Biochemist: The target is the TnpV protein from Actinomycetota.

Target sequence: MNRYGQMAHDHTRRYRPDSYSQIPDPDAFFAEVGEEIAAEVSRLRDEILGPVRDDETPEEHRLRSYQALATAEELAMADHPLLQPDPSEEAEDWSDDPDLAHHYRDLAEINQAMNTAL

Starting minibinder: SGAIANFLLNLPDEPAYKPLRDQAKHALKIVTDAIEHLGLSEKERRIVLREFRQRMRQLFKEVLKIIKAR

This is the structural model for those sequences.
């Protein structure tokens, strides 16, 4: 099982134990999930990296390739359903806490400021 | 982690990328200032960082559209 499959396995077992217990063969399931993530990472990396550049040294290309890999990994894992927080856990972060409710405007202003076009 | 943000901050100096690079710099400044100066609780800090990561992913997906069009 590759690194991505191991992460998805450990995350599901820790945070979604009921879902985990429903999986008949977890090692086979998460090995396949790991291969899916690896394939998506490879596709994204190639898309980001593009062709070798005319004035790029081999060392510069290797660094750009590593950065493309890291960027592809971050996006692929951030979008994967099995690595997402439970939506009910996110809702509980602030909607049910009266003390947090009065901070909502400040947090919304921070979010709006981050998203404002320059 | 910060790989997407680092990629966006180092985009080439081209007209198509400049607005996206500037928006990434702006979002980073806002989040950094908030964390350093507003006395956020751990819960509030987690929310702000989640929003920042979501914004970086949105900008990165716009960059991918530009890359695919070339």
């Amino acid at each position: 099982m590759n690194r991505y499959g191991q992460m998805a396995h450990d995350h599901t077992r820790r945070y979604r134990p009921d879902s985990y217990s429903q999986i008949p063969d977890p090692d086979a399931f998460f090995a396949e999930v790991g291969e899916e993530i690896a394939a998506e990472v490879s596709r994204l990396r190639d898309e980001i990296l593009g062709p070798v550049r005319d004035d790029e040294t081999p060392e510069e290309h290797r660094l750009r390739s590593y950065q493309a890999l890291a960027t592809a990994e971050e996006l692929a894992m951030a979008d994967h359903p099995l690595l997402q927080p439970d939506p009910s856990e996110e809702a509980e972060d602030w909607s049910d806490d009266p003390d947090l409710a009065h901070h909502y405007r400040d947090l919304a202003e921070i979010n709006q400021a981050m998203n404002t076009a320059l | 982690s910060g790989a997407i943000a680092n990629f966006l901050l180092n985009l080439p100096d081209e007209p198509a990328y400049k607005p996206l690079r500037d928006q990434a710099k702006h979002a980073l400044k806002i989040v950094t200032d908030a964390i350093e100066h507003l006395g956020l609780s751990e819960k509030e800090r987690r929310i702000v960082l989640r929003e920042f990561r979501q914004r970086m992913r949105q900008l990165f997906k716009e960059v991918l559209k530009i890359i695919k069009a070339r």

Structural biologist: All the structures and binding changes here are computed predictions, not measurements.

Biochemist: Is A3T an upgrade over the starting design, our template?

Structural biologist: No, it's a predicted downgrade. Binder Ala3, in helix 1, sits against target Ala70 and Thr71, with backbone hydrogen bonds to Thr71 and Glu74. The variant has no reliable placement, but branched threonine may crowd this close approach.

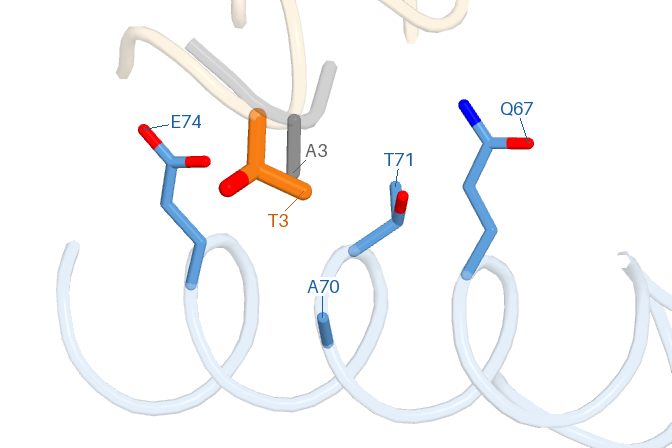
A3T, with the old side chain gray, the new one orange, and target Gln67, Ala70, Thr71 and Glu74 blue. Dashes in these pictures mark polar contacts in a single prediction; the text counts only contacts that most of the models share.

Biochemist: Does F60N weaken or strengthen binding?

Structural biologist: It greatly weakens predicted binding. Binder Phe60, in helix 3, covers target Ile48, Thr71 and Leu75. The new arrangement is uncertain, but small, polar asparagine probably cannot cover that largely hydrophobic patch.

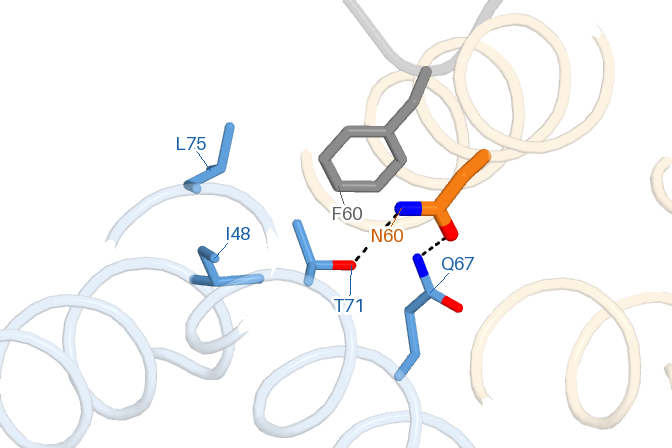
F60N beside target Ile48, Thr71 and Leu75.

Biochemist: Is the variant with I4Y and H26M a poorer binder than the template?

Structural biologist: Yes, far poorer in the prediction, with no dependable pose. Binder Ile4 contacts target Glu74 and Leu75, while His26, in helix 2, touches target Leu118 and hydrogen-bonds to the Ala113 backbone. Tyrosine may be too bulky, and methionine cannot donate that bond, but their effects aren't separable.

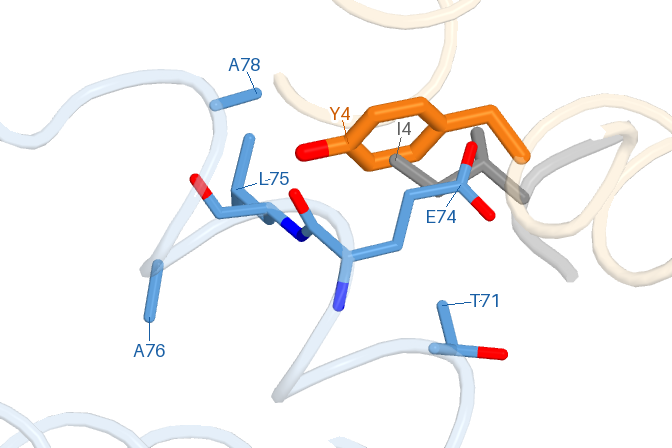
I4Y laid onto the template's pose, near target Glu74 and Leu75.

Biochemist: Is K61E with I67S an upgrade?

Structural biologist: No, a computed downgrade. In helix 3, Lys61 forms a salt bridge with target Asp79, and Ile67 grazes target Glu47. The variant's contacts are uncertain. Glutamate could repel Asp79, though serine may share the blame.

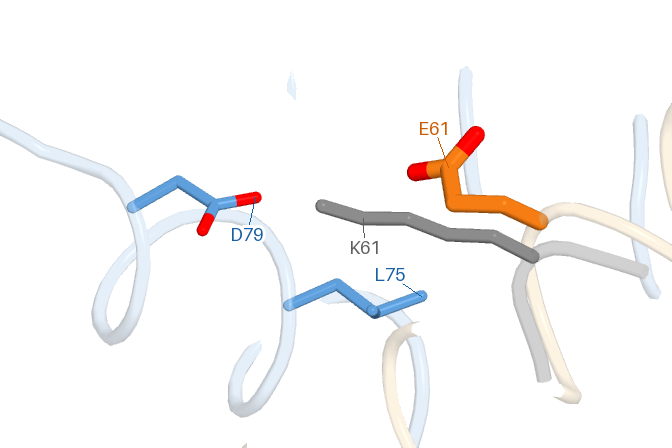
K61E beside target Leu75 and Asp79.

Biochemist: Does L64I weaken or strengthen binding?

Structural biologist: It sharply weakens modelled binding and leaves the pose in doubt. Binder Leu64, in helix 3, only brushes target Leu44, Glu47, Ile48 and Leu75, which doesn't explain so large a loss. Perhaps branching nearer the backbone fits poorly.

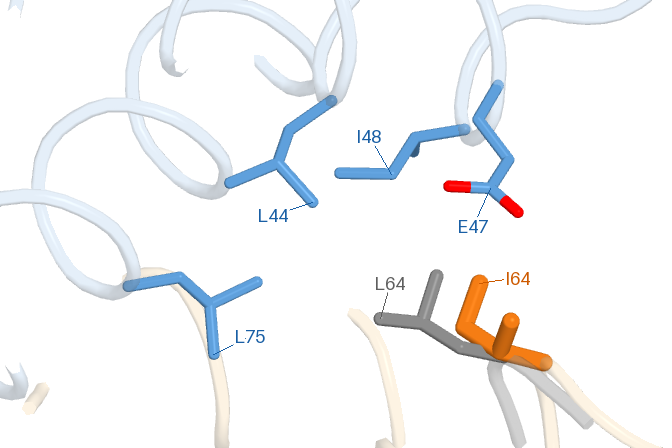
L64I among target Leu44, Glu47, Ile48 and Leu75.

Biochemist: Do I4N and R57L make a poorer binder?

Structural biologist: Yes, it's predicted to be much poorer. Binder Ile4 and Arg57 both meet target Leu75, with Arg57 also reaching Ala78. Asparagine may sacrifice hydrophobic contact, but with two changes and no trustworthy structure, the cause stays open.

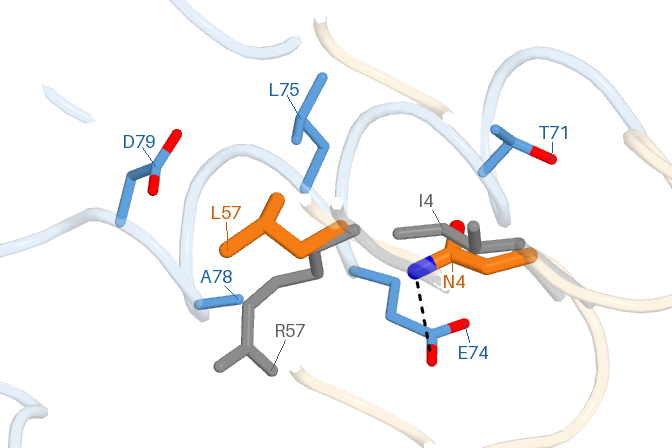
I4N and R57L near target Glu74, Leu75 and Ala78.

Biochemist: Is K43E plus I47E an upgrade?

Structural biologist: No, an expected downgrade. Early in helix 3, Lys43 pairs with target Asp97, and Ile47 rests on target Trp94. The pose becomes unclear, but the glutamates plausibly bring repulsion near Asp97 and poorer packing against the ring.

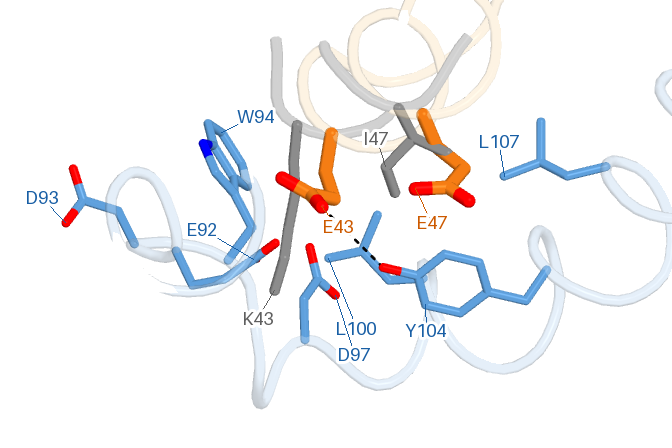
K43E and I47E near target Trp94, Asp97 and Leu100.

Biochemist: Do S1D and E51V weaken or strengthen binding?

Structural biologist: Neither; predicted binding is steady, so the starting design remains the template. Either residue at the binder's N-terminus skims target Glu74. In helix 3, Val51 keeps glutamate's contact with target Asn111 and adds Met114. Elsewhere, the binder gains a hydrogen bond to target His103 but loses one to Ala113, along with some packing on Ile110 and Met114.

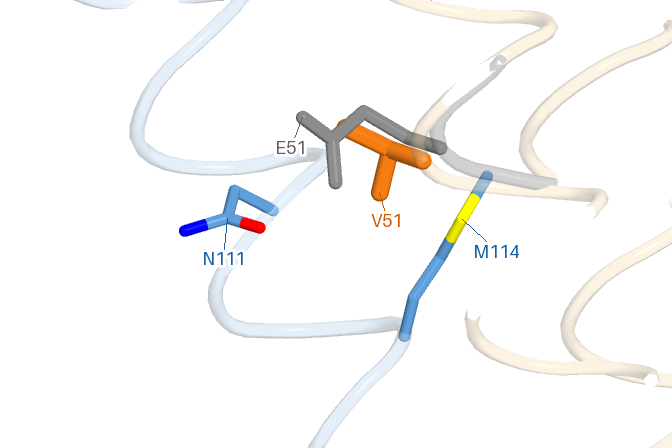
E51V beside target Asn111 and Met114.

Biochemist: Is the E51N variant a poorer binder?

Structural biologist: No, it's predicted to be far better, and becomes the template. Asn51 touches target Asn111 as glutamate does, and binder Val31 loses contact with target Met114, so the contacts don't explain the gain. Shedding negative charge may suit this acidic target, although valine does that too, without benefit alongside S1D.

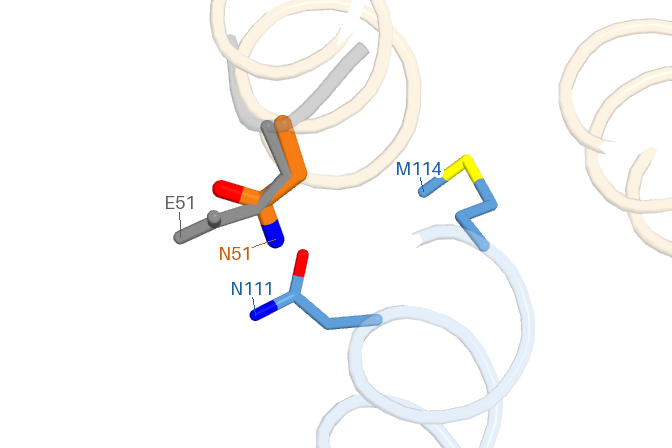
E51N beside target Asn111 and Met114.

Biochemist: Is R57W an upgrade over this template?

Structural biologist: No, a large predicted downgrade. Binder Arg57, in helix 3, lies along target Leu75 and Ala78. No convincing pose emerges with tryptophan, whose rigid rings may not fit where a flexible chain does.

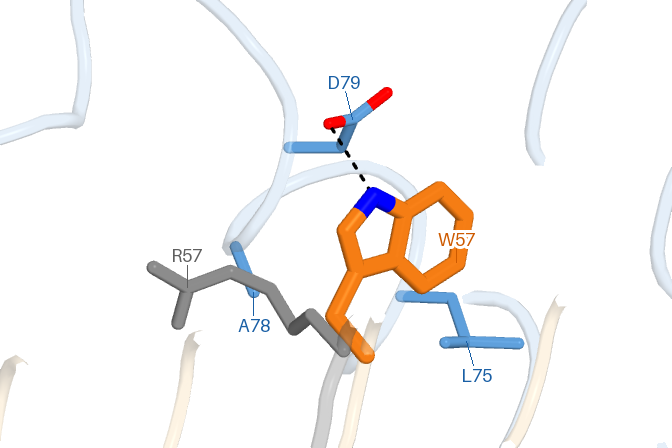
R57W near target Leu75, Ala78 and Asp79.

Biochemist: Do Q58T and K61L weaken or strengthen binding?

Structural biologist: They weaken computed binding severely, leaving the new contacts unresolved. Binder Gln58 hardly reaches target Asn115, whereas Lys61 pairs with target Asp79. Leucine cannot make that salt bridge, a plausible cause, though it isn't isolated.

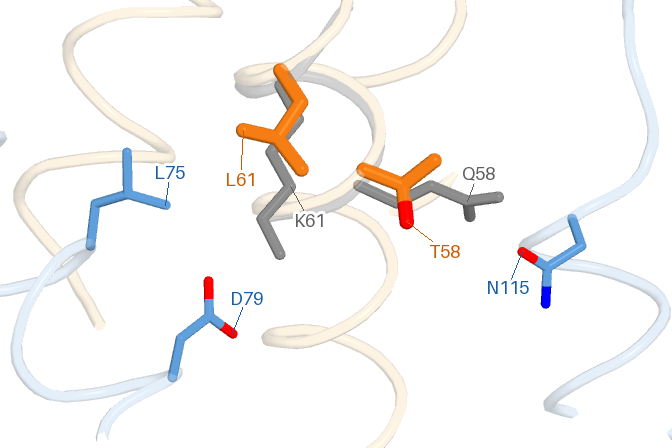
K61L and Q58T with target Leu75, Asp79 and Asn115.

Biochemist: Is the variant with L49M and K68R a poorer binder?

Structural biologist: No, a better one in the model, and both substitutions join E51N in the template. Near the end of helix 3, Lys68 lies close to the target's similarly charged Arg43. Arg68 rests against target Glu47 and forms a salt bridge with it, while binder Ile67 loses its Glu47 contact. The bridge may explain the gain. Neither residue at binder position 49 consistently touches the target, but an indirect contribution is possible.

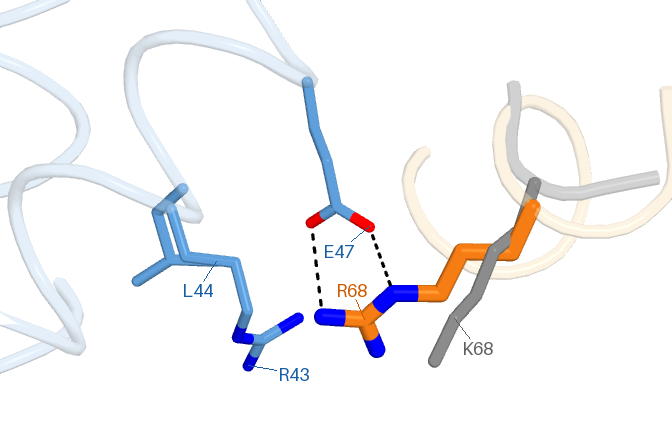
K68R beside target Arg43, Leu44 and Glu47.

Biochemist: Is N51M an upgrade?

Structural biologist: No, a predicted sideways move, so Asn51 stays. Methionine keeps target Asn111 and also reaches Trp94, Leu107 and Met114. Meanwhile, binder Leu38 and Arg57 lose target Ile110 and Leu75, respectively.

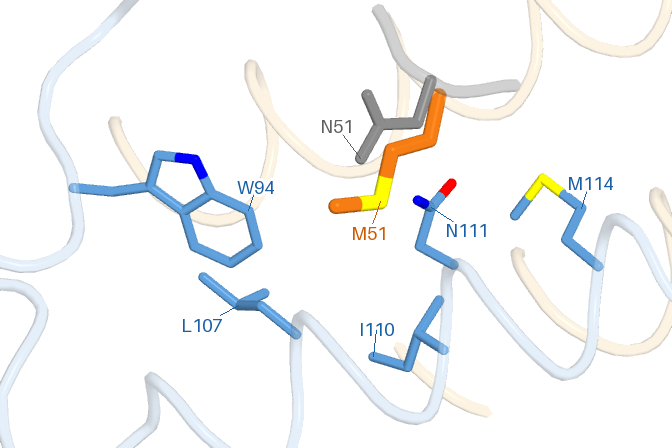
N51M among target Trp94, Leu107, Asn111 and Met114.

Biochemist: Does N51M together with R70Q weaken or strengthen binding?

Structural biologist: Neither; modelled binding holds steady, and the template stands. Met51 adds target Leu107 and Met114 to the Asn111 contact, while the binder's last residue makes no lasting contact either way. Again, touching more of the target brings no clear advantage.

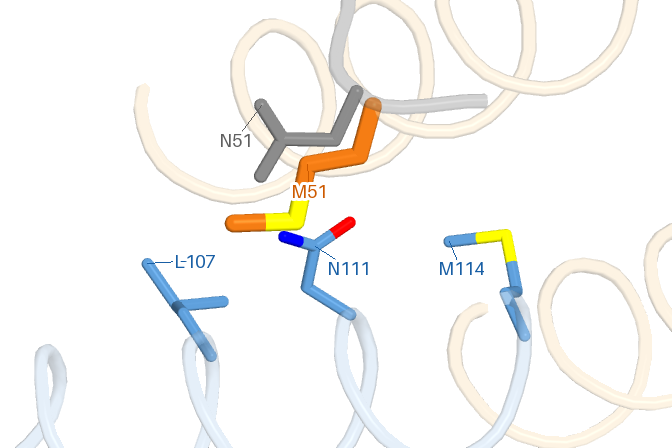
N51M beside target Leu107, Asn111 and Met114.

Biochemist: Do H26K and R57V make a poorer binder?

Structural biologist: No, an equivalent one by prediction, and neither is kept. Lys26 retains target Leu118 but lacks the hydrogen bond to Ala113, and Val57 only grazes target Leu75, Ala78 and Asp79. Other binder residues gain contacts with Leu118 and Leu75, perhaps compensating, though some with Ile110 disappear. Neither His26 nor Arg57 seems indispensable.

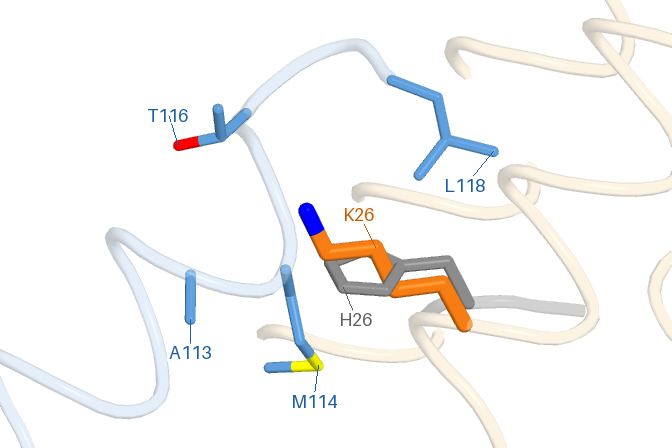
H26K near target Ala113, Met114 and Leu118.

Biochemist: Is I47V with F52Y an upgrade?

Structural biologist: No, a computed sideways move, leaving the template unchanged. Binder Ile47 contacts target Trp94 and Leu100; valine keeps Trp94 and trades Leu100 for Leu107. Binder Tyr52 meets target Met114 as phenylalanine does. Both changes seem to preserve the hydrophobic packing well enough.

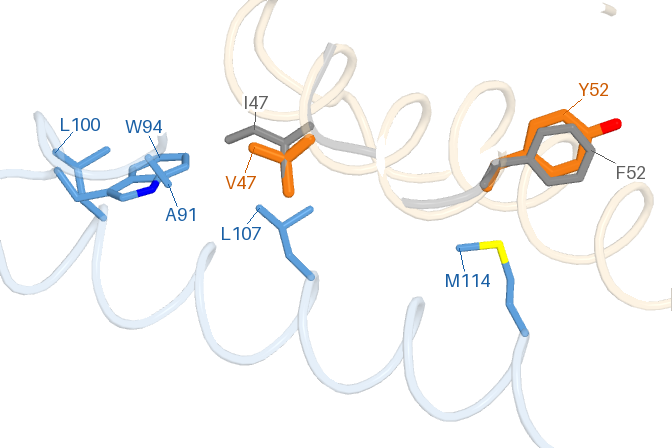
I47V and F52Y with target Trp94, Leu100, Leu107 and Met114.

Biochemist: Does I30M weaken or strengthen binding?

Structural biologist: Neither; expected binding is steady, and Ile30 stays. From helix 2, both side chains lean on target Ala113 and Met114, suggesting room for either hydrophobic shape. Elsewhere, the binder trades some contact with target Ile110 for a hydrogen bond to His103.

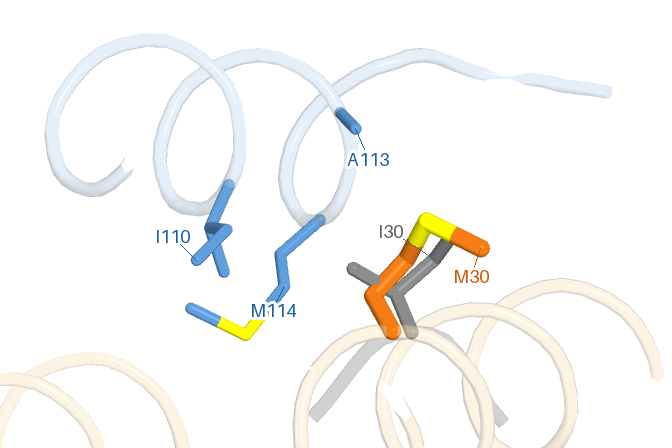
I30M beside target Ile110, Ala113 and Met114.

Biochemist: Is the I47R variant a poorer binder?

Structural biologist: No, it's predicted to be equivalent, and isn't carried forward. Arg47 loses target Leu100 but keeps Trp94, perhaps because its long side chain can lie along the ring. Binder Leu38 also gains a backbone hydrogen bond to target His103.

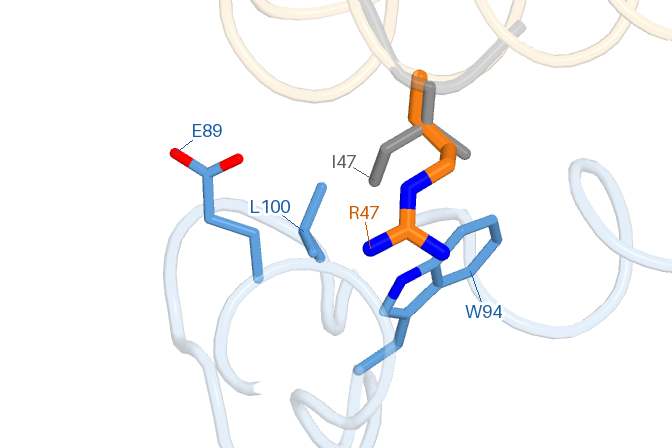
I47R near target Glu89, Trp94 and Leu100.

Biochemist: Which design is best overall?

Structural biologist: The template carrying L49M, E51N and K68R, which has a confidently modelled interface and far better predicted binding than the start.

Its sequence: SGAIANFLLNLPDEPAYKPLRDQAKHALKIVTDAIEHLGLSEKERRIVMRNFRQRMRQLFKEVLKIIRAR

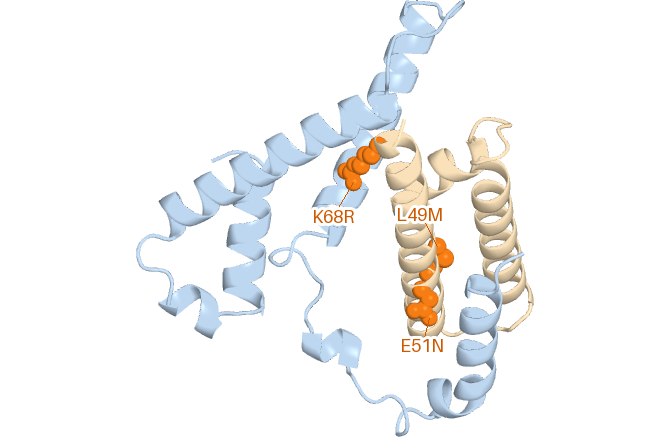
The final complex, with the target pale blue, the binder pale orange, and the L49M, E51N and K68R side chains as orange spheres.

Biochemist: So what does this target want from a binder?

Structural biologist: The predictions favor covering two largely hydrophobic regions. Around target Ile48, Thr71 and Leu75, the binder uses small Ala3, hydrophobic Ile4 and Phe7, and aromatic Phe60, with leucine preferred over isoleucine at 64. Around target Trp94, Ile110 and Met114, binder positions 30, 47, 48 and 52 supply packing, and 30, 47 and 52 tolerate related side chains.

They also favor positive residues at binder positions 43, 61 and 68, facing target Asp97, Asp79 and Glu47, with arginine at 68, although that evidence comes from paired substitutions. At binder position 51, asparagine gives the clearest gain over glutamate, and methionine does about as well as asparagine.

The predictions argue against threonine at binder position 3, tryptophan at 57 and asparagine at 60. Less certainly, they disfavor replacing Ile4 with tyrosine or asparagine, giving up Lys61, or placing glutamate at 43 and 47, beside the target's acidic loop.